# Mutating a nanobody against an alphaproteobacterial Major exported protein

The nanobody covered a patch of the Major exported protein from Alphaproteobacteria where strands and loops met the end of a helix. This surface mixed nonpolar side chains with charged and polar ones. All structures and binding outcomes described here were predictions from modeled complexes, and none was measured.

Target sequence: MAVSVFMKLDGIEGESTDEKHKNEIKLNSCSFSAHNSSAYNNSSKTVSKGQAMMADIAFTKEADKTSVALFKACASGKVIPKAKISFQTNVGDDKKIDFLVYELDNVVVNNYNFSAAHDADESGSLTYAKIRQVYDQRDEKGTSTGKVEGFFDVLLNKAG

Starting nanobody: AVQLQASGGGFVQPGGSLRLSCAASGFTVSTYIVGWFRQAPGKEREFVSAILGPLGYTYYADSVKGRFTISRDNSKNTVYLQMNSLRAEDTATYYCARLRLSYHSDLGGPFSNAVWGQGTQVTVSS

Predicted structure:
């Protein structure tokens, strides 16, 4: 499945010309992870209460006009109100759909890296206070059969 | 230069109320994270509350939920902590700080890179 990834950051415009994602930031890769630190105590036969541990969303991209803005955002620690990461694929008849969307609140660019070797590549990471995930399930014809949603509020340690 | 000044502390009986103020200069409180911490004698500094960025999400330590309310006045570049139903264990020096959201934190909760203000004393005594 060929996937295109677009990142929208409030106040930071990229170079995408995609019909649905104009002026967004085209990403080469994007990853997300979560962990829970619960532990079992053999002596007491109890489980200690764990806390969810979220990793930053890591991304890679080619250098573009957003490079300076991302560096400044990282250096300042300024809060970006909202961000969105959209995962797009082709369905039948050359139509494009967003099958997975991450919506992020109170985002900080916590890492920014630039590396010039064969290409001018960049990487970075986003820390967020809240994430909402929306997956759009499709049948063989590319027709939506329903959406699956969830959220996590990092600071309240609350999921839904 | 980034500066924060906490004020509004004082002596109060158990069950009473106080409102702390954190006046900030050198940055805009509505576009950063500002939080309150407290430190009792002989104890480590602990997280109390924070208000986050333009969206204004609020967060509280479990020990103060339902009793304390954080707010801000953007026109005065000031963050407030309304403390109700005060208890003897709330006695501490209260500090405000500008914070950075980070999952690898030594400050209690997902915060780092604190720029600390001067503290204000709160004493709750019968």
């Amino acid at each position: 499945m060929a996937v295109s990834v677009f990142m929208k950051l409030d106040g930071i415009e990229g170079e995408s010309t995609d019909e649905k994602h104009k002026n967004e930031i085209k990403l080469n890769s994007c990853s997300f992870s979560a962990h829970n630190s619960s532990a079992y105590n053999n002596s007491s036969k109890t489980v200690s209460k764990g806390q969810a541990m979220m990793a930053d969303i890591a991304f890679t991209k080619e250098a573009d006009k957003t490079s300076v803005a991302l560096f400044k955002a990282c250096a300042s620690g300024k809060v970006i109100p909202k961000a969105k990461i959209s995962f797009q694929t082709n369905v039948g008849d050359d139509k494009k759909i967003d099958f997975l969307v991450y919506e992020l609140d109170n985002v900080v660019v916590n890492n920014y890296n630039f590396s010039a070797a064969h290409d001018a590549d960049e990487s970075g990471s986003l820390t967020y206070a809240k994430i909402r995930q929306v997956y759009d399930q499709r049948d063989e014809k590319g027709t939506s059969t329903g959406k699956v949603e969830g959220f996590f509020d990092v600071l309240l340690n609350k999921a839904g | 230069a980034v500066q924060l000044q906490a004020s509004g502390g004082g002596f109060v009986q158990p069950g009473g109320s106080l409102r702390l103020s954190c006046a900030a200069s050198g940055f805009t409180v509505s576009t950063y994270i500002v939080g309150w911490f407290r430190q009792a004698p002989g104890k480590e500094r602990e997280f109390v509350s924070a208000i986050l960025g333009p969206l204004g999400y609020t967060y509280y330590a479990d020990s103060v939920k339902g009793r304390f309310t954080i707010s801000r006045d953007n026109s005065k570049n000031t963050v407030y902590l309304q403390m109700n139903s005060l208890r003897a264990e709330d006695t501490a020096t209260y500090y405000c700080a500008r914070l950075r959201l980070s999952y690898h934190s030594d400050l209690g909760g997902p915060f780092s890179n604190a720029v600390w203000g001067q503290g204000t004393q709160v004493t709750v005594s019968s």

Numbering is sequential along each chain and follows no antibody scheme. Of the nanobody's three binding loops, CDR1 lay against target Gly77 to Val79, CDR2 reached target Pro81, Asp105 and Leu155, and CDR3 covered the strands around target Val108 and Tyr128. Each candidate was made from, and compared with, the best design so far, called the reference.

## Candidate 1: Tyr103 to Leu

Binder Tyr103, in CDR3, rested against target Met54, Ala55, Asp56, Thr127 and Val154 and hydrogen-bonded to the backbone of Tyr128. With leucine there, the prediction was a large gain in affinity, and this candidate became the reference.

Leu103 kept the packing partners without the hydrogen bond. Elsewhere, binder Leu55 and Tyr57 lost touch with target Asn106 and Lys130, respectively. A compact nonpolar side chain probably fitted this largely hydrophobic site better than a bulky ring.

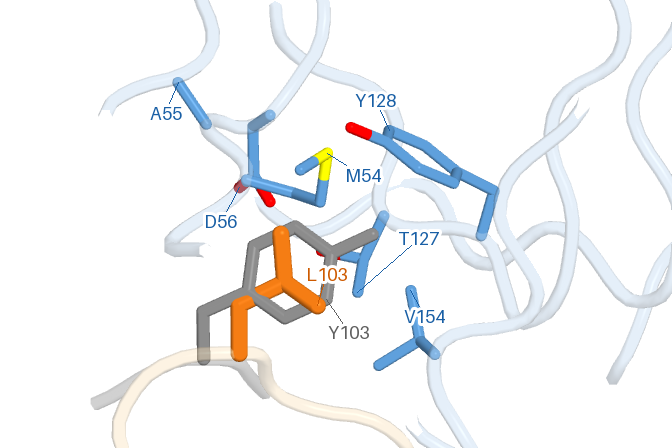
Tyr103 to Leu, with the old side chain gray, the new one orange, and target residues including Met54, Thr127 and Val154 blue. In every panel, a dashed line is a polar contact in that particular model; a bond that most other predictions lack is treated as absent in the text.

## Candidate 2: Leu103 to Asp

Aspartate replaced binder Leu103, which touched target Met54, Asp56, Val154 and their neighbors. The variant was predicted to lose much of its affinity, so leucine stayed.

No reliable binding pose emerged. Aspartate resembles leucine in shape, but its charge was probably costly to bury, especially beside target Asp56.

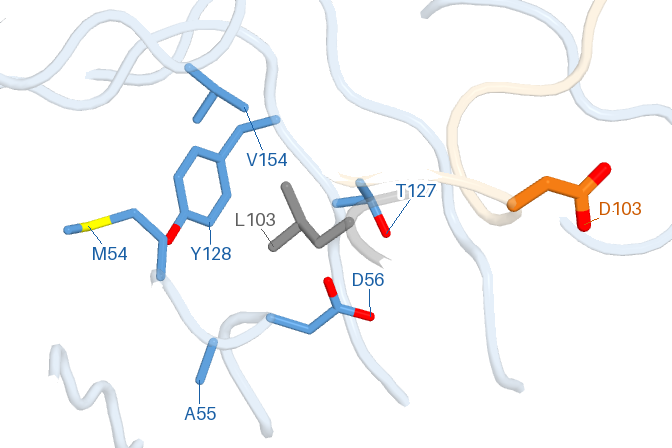
Leu103 to Asp, overlaid on the reference pose near target Met54, Asp56 and Val154.

## Candidate 3: Leu103 to Glu

The same leucine, in the same site, became glutamate. Following this mutation, the modeled complex showed severely impaired binding, and the reference stood.

The nanobody's placement was again uncertain. A longer reach did not rescue the acid, suggesting that charge was the difficulty.

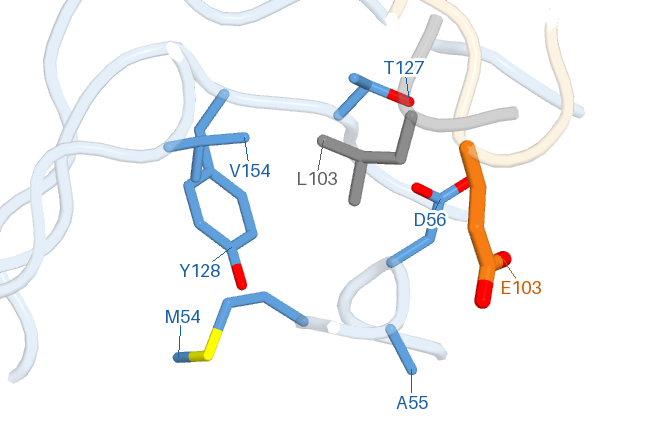
Leu103 to Glu beside target Met54, Asp56 and Thr127.

## Candidate 4: Leu55 to Val and Ser102 to Gly

Binder Leu55, in CDR2, lay against target Pro81, Lys82 and Asp105, while Ser102, in CDR3, grazed target Asn110 and Thr127. Changing them to valine and glycine gave a large computed loss in affinity, and neither was kept.

The model settled on no clear pose. Valine may have been too short, or glycine may have loosened CDR3, but their effects could not be separated.

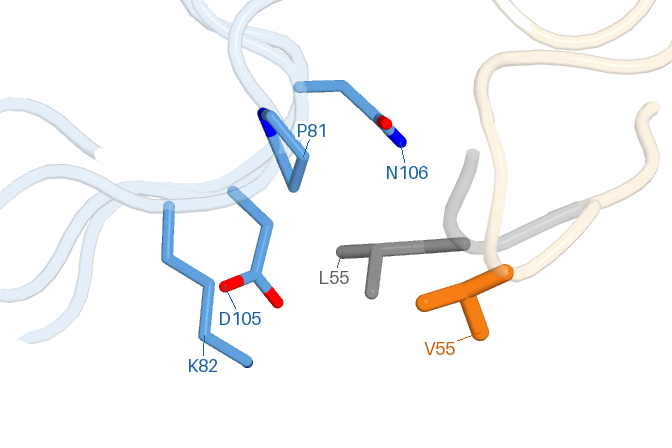
Leu55 to Val, overlaid on the reference pose near target Pro81, Lys82, Asp105 and Asn106.

## Candidate 5: Leu55 to Asp

Binder Leu55, still against target Pro81, Lys82 and Asp105, became aspartate. This variant was expected to bind far more weakly and was set aside.

Its contacts could not be assigned with confidence. Although target Lys82 offered a positive charge, lost nonpolar packing and repulsion from Asp105 plausibly mattered more.

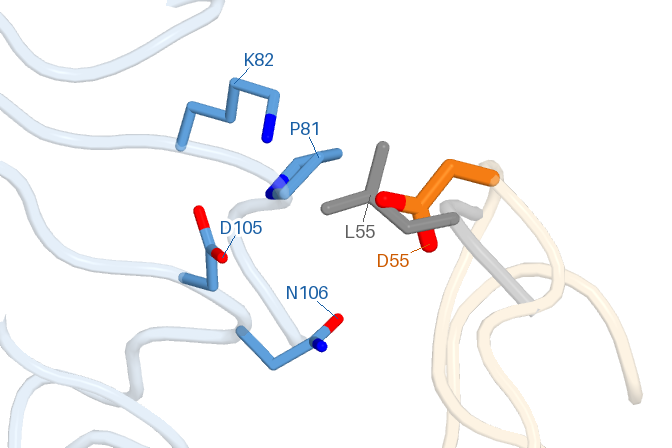
Leu55 to Asp beside target Pro81, Lys82, Asp105 and Asn106.

## Candidate 6: Thr31 to Glu

Binder Thr31, in CDR1, shared a backbone-to-backbone hydrogen bond with target Val79. After the change to glutamate, the complex showed improved predicted binding, and the candidate became the reference.

Glu31 preserved that bond, packed against target Lys78 and formed a salt bridge with it, while binder Leu55 lost contact with target Asp105. Here an acid had a complementary partner, which likely explained the gain.

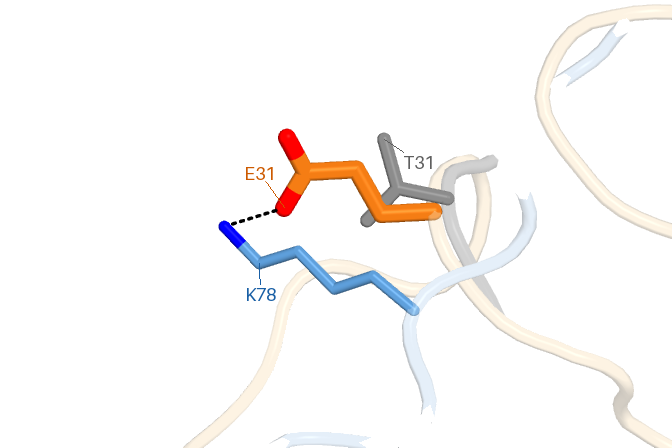
Thr31 to Glu beside target Lys78.

## Candidate 7: Tyr57 to Thr

Binder Tyr57, in CDR2, leaned on target Asp105. Assessed against the target, the threonine variant gave a predicted gain in affinity and was carried forward.

Thr57 exchanged that packing for a hydrogen bond to target Asn106. A hydroxyl on a short side chain apparently suited this polar spot better than a large aromatic group.

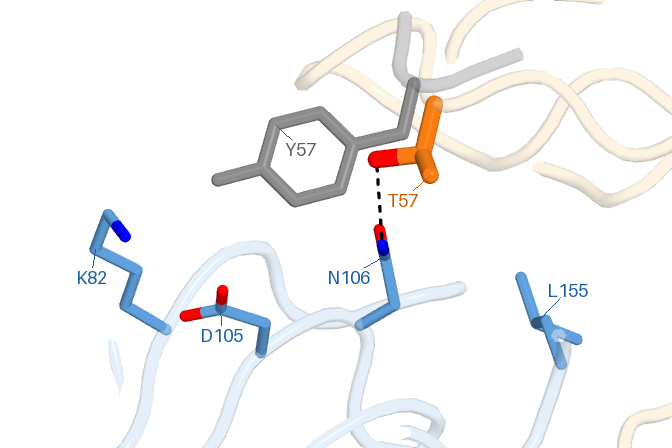
Tyr57 to Thr near target Lys82, Asp105, Asn106 and Leu155.

## Candidate 8: Tyr32 to Leu and Leu101 to Ser

Binder Tyr32, in CDR1, covered target Gly77 and Lys78. Leu101, in CDR3, sat against target Val108, Thr127, Tyr128 and Ala129, its backbone hydrogen-bonded to Asn110. With leucine and serine in their respective places, the variant was predicted to lose affinity heavily, and the reference stood.

No dependable pose was found. Serine would leave much of a hydrophobic patch uncovered, though removing the ring at position 32 could also have contributed.

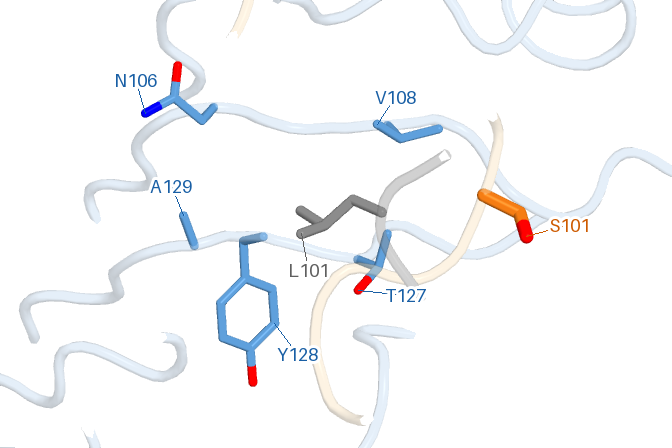
Leu101 to Ser near target Val108, Thr127, Tyr128 and Ala129.

## Candidate 9: Leu52 to Thr

Binder Leu52, in CDR2, touched target Asn106 and Leu155. Following its replacement by threonine, modeled binding was greatly impaired, so leucine was retained.

Thr52 still touched target Asn106 and added a hydrogen bond to it, but no longer reached Leu155. Binder Tyr32 gained a hydrogen bond to the backbone of target Ser76, and binder Leu55 regained target Asp105. In CDR3, however, Leu101 lost its bond to target Asn110 and Leu103 its contact with target Thr127. The new contacts seemingly could not offset the lost hydrophobic packing and a disturbed CDR3.

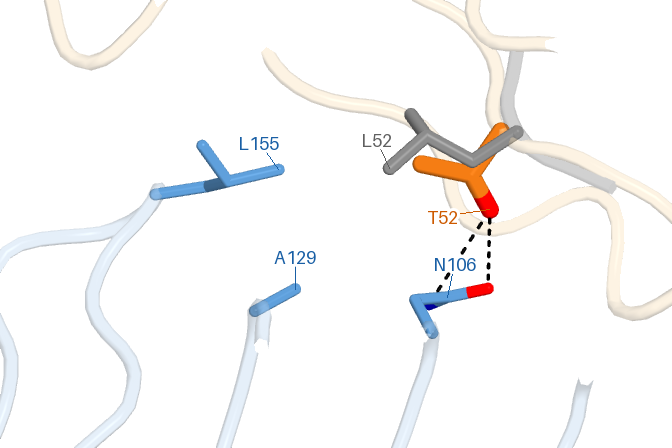
Leu52 to Thr near target Asn106, Ala129 and Leu155.

## Candidate 10: Leu101 to Tyr

Tyrosine replaced binder Leu101 over target Val108 and Thr127 to Ala129. The computed result was a loss in affinity, and the mutation was dropped.

Tyr101 kept most of the packing and hydrogen-bonded to the backbone of target Asn106, but gave up Ala129 and Asn110. Binder Arg100 also lost its hydrogen bonds to target Asn110 and the backbones of Cys74 and Val109. The larger ring probably pushed this stretch of CDR3 out of position.

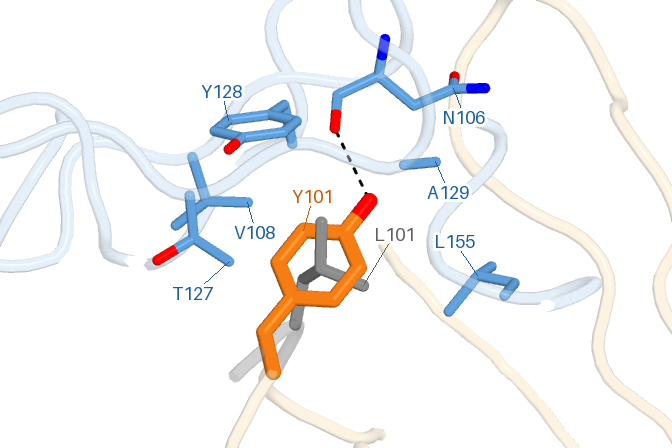
Leu101 to Tyr near target Asn106, Val108, Thr127 and Tyr128.

## Candidate 11: Tyr59 to Val and Ala114 to Pro

Binder Tyr59, in CDR2, lay on target Leu155 and hydrogen-bonded to its backbone, whereas Ala114, in CDR3, made no lasting target contact. With valine and proline in their places, the complex showed improved predicted binding, and both entered the reference.

Val59 kept only the packing, Pro114 still had no stable partner, and binder Leu55 regained target Asp105. These contacts did not clearly explain the gain. Proline may have stiffened CDR3, but neither mutation was tested alone.

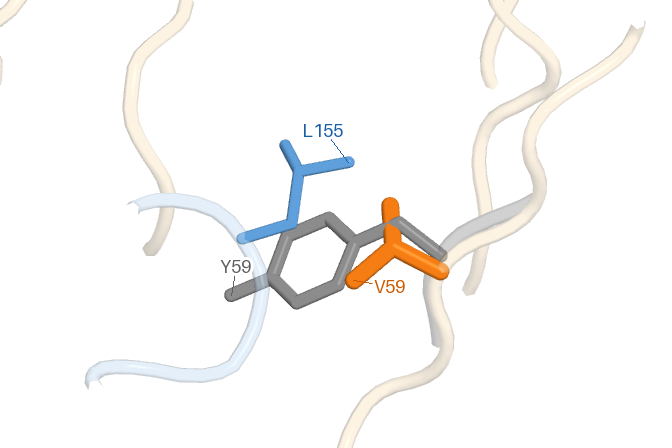
Tyr59 to Val beside target Leu155.

## Candidate 12: Phe111 to Glu

Binder Phe111, in CDR3, only brushed target Leu155. The glutamate variant was expected to lose a great deal of affinity and was not kept.

It could not be placed reliably on the target. So light a contact hardly explained the loss. The ring may have supported the loop's own fold, or a charge may have been unwelcome there.

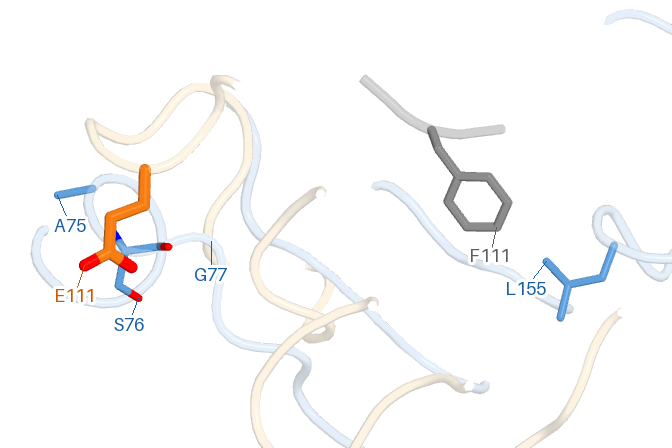
Phe111 to Glu, overlaid on the reference pose near target Ala75, Ser76, Gly77 and Leu155.

## Candidate 13: Val59 to Phe

Binder Val59 touched target Leu155. For phenylalanine, the prediction was essentially no change in affinity, so valine stayed.

Phe59 reached target Leu156 as well as Leu155. The position seemed to tolerate a larger nonpolar group without profiting from the extra contact.

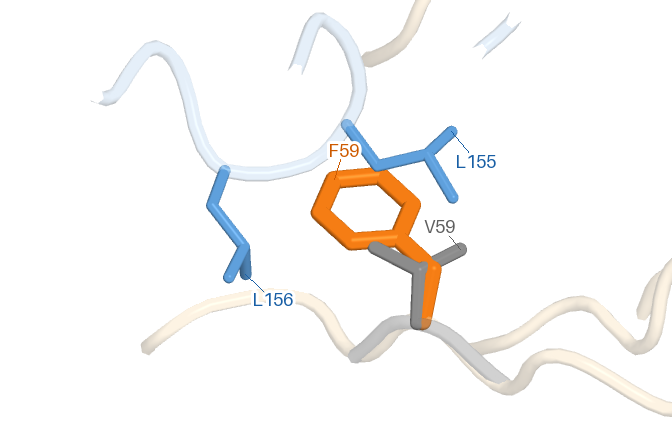
Val59 to Phe beside target Leu155 and Leu156.

## Candidate 14: Leu52 to Thr and Gly53 to Asp

In CDR2, Leu52 contacted target Asn106 and Leu155, and Gly53 skimmed target Val79. After they became threonine and aspartate, modeled binding was sharply impaired, and the reference was unchanged.

The pose was unresolved. Thr52 alone had already been damaging in an earlier reference, so the aspartate's share remained unknown.

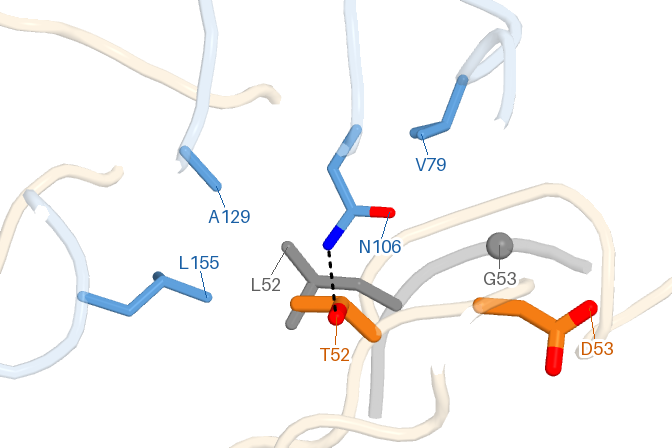
Leu52 to Thr and Gly53 to Asp near target Val79, Asn106, Ala129 and Leu155.

## Candidate 15: Leu55 to Thr

Threonine replaced binder Leu55 against target Pro81, Lys82 and Asp105. The computed outcome was a loss in affinity, and leucine remained.

Thr55 kept target Pro81 and both touched and hydrogen-bonded to Asn106, but lost Lys82 and Asp105. Binder Tyr32 picked up target Ser76. Consistent with the valine and aspartate candidates, position 55 seemed to need leucine's nonpolar reach.

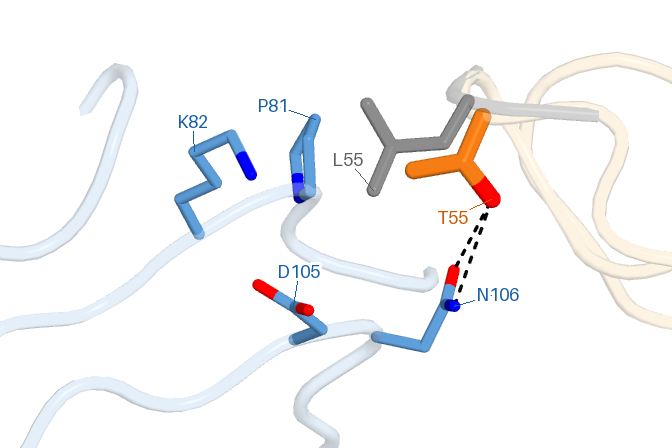
Leu55 to Thr beside target Pro81, Lys82, Asp105 and Asn106.

## The resulting design and the target's preferences

Candidate 11 was the best overall, with far better predicted binding than the start and a confidently modeled interface. It carried Thr31 to Glu, Tyr57 to Thr, Tyr59 to Val, Tyr103 to Leu and Ala114 to Pro.

Final nanobody: AVQLQASGGGFVQPGGSLRLSCAASGFTVSEYIVGWFRQAPGKEREFVSAILGPLGTTVYADSVKGRFTISRDNSKNTVYLQMNSLRAEDTATYYCARLRLSLHSDLGGPFSNPVWGQGTQVTVSS

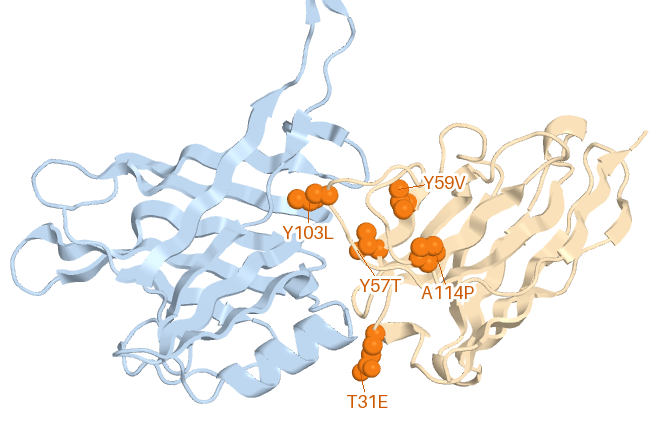
The whole final complex, with the target pale blue, the binder pale orange and side chains that differ from the start as orange spheres.

The predictions favored an interface built on medium-sized nonpolar side chains: binder Leu103 against target Met54 and Val154, binder Leu101 over target Val108 and Tyr128, binder Leu52 on target Leu155, and binder Leu55 by target Pro81. Around these, they favored well-matched polar groups, namely an acid at binder position 31 facing target Lys78, threonine at 57 facing target Asn106, and intact hydrogen bonds from binder Arg100, which was never itself varied. Position 59 accepted valine or phenylalanine.

The predictions disfavored acids at binder positions 55, 103 and 111, threonine at 52 or 55, and a bulky ring at 101. Where a leucine already fitted this surface, trading its packing for a new hydrogen bond lowered the expected affinity.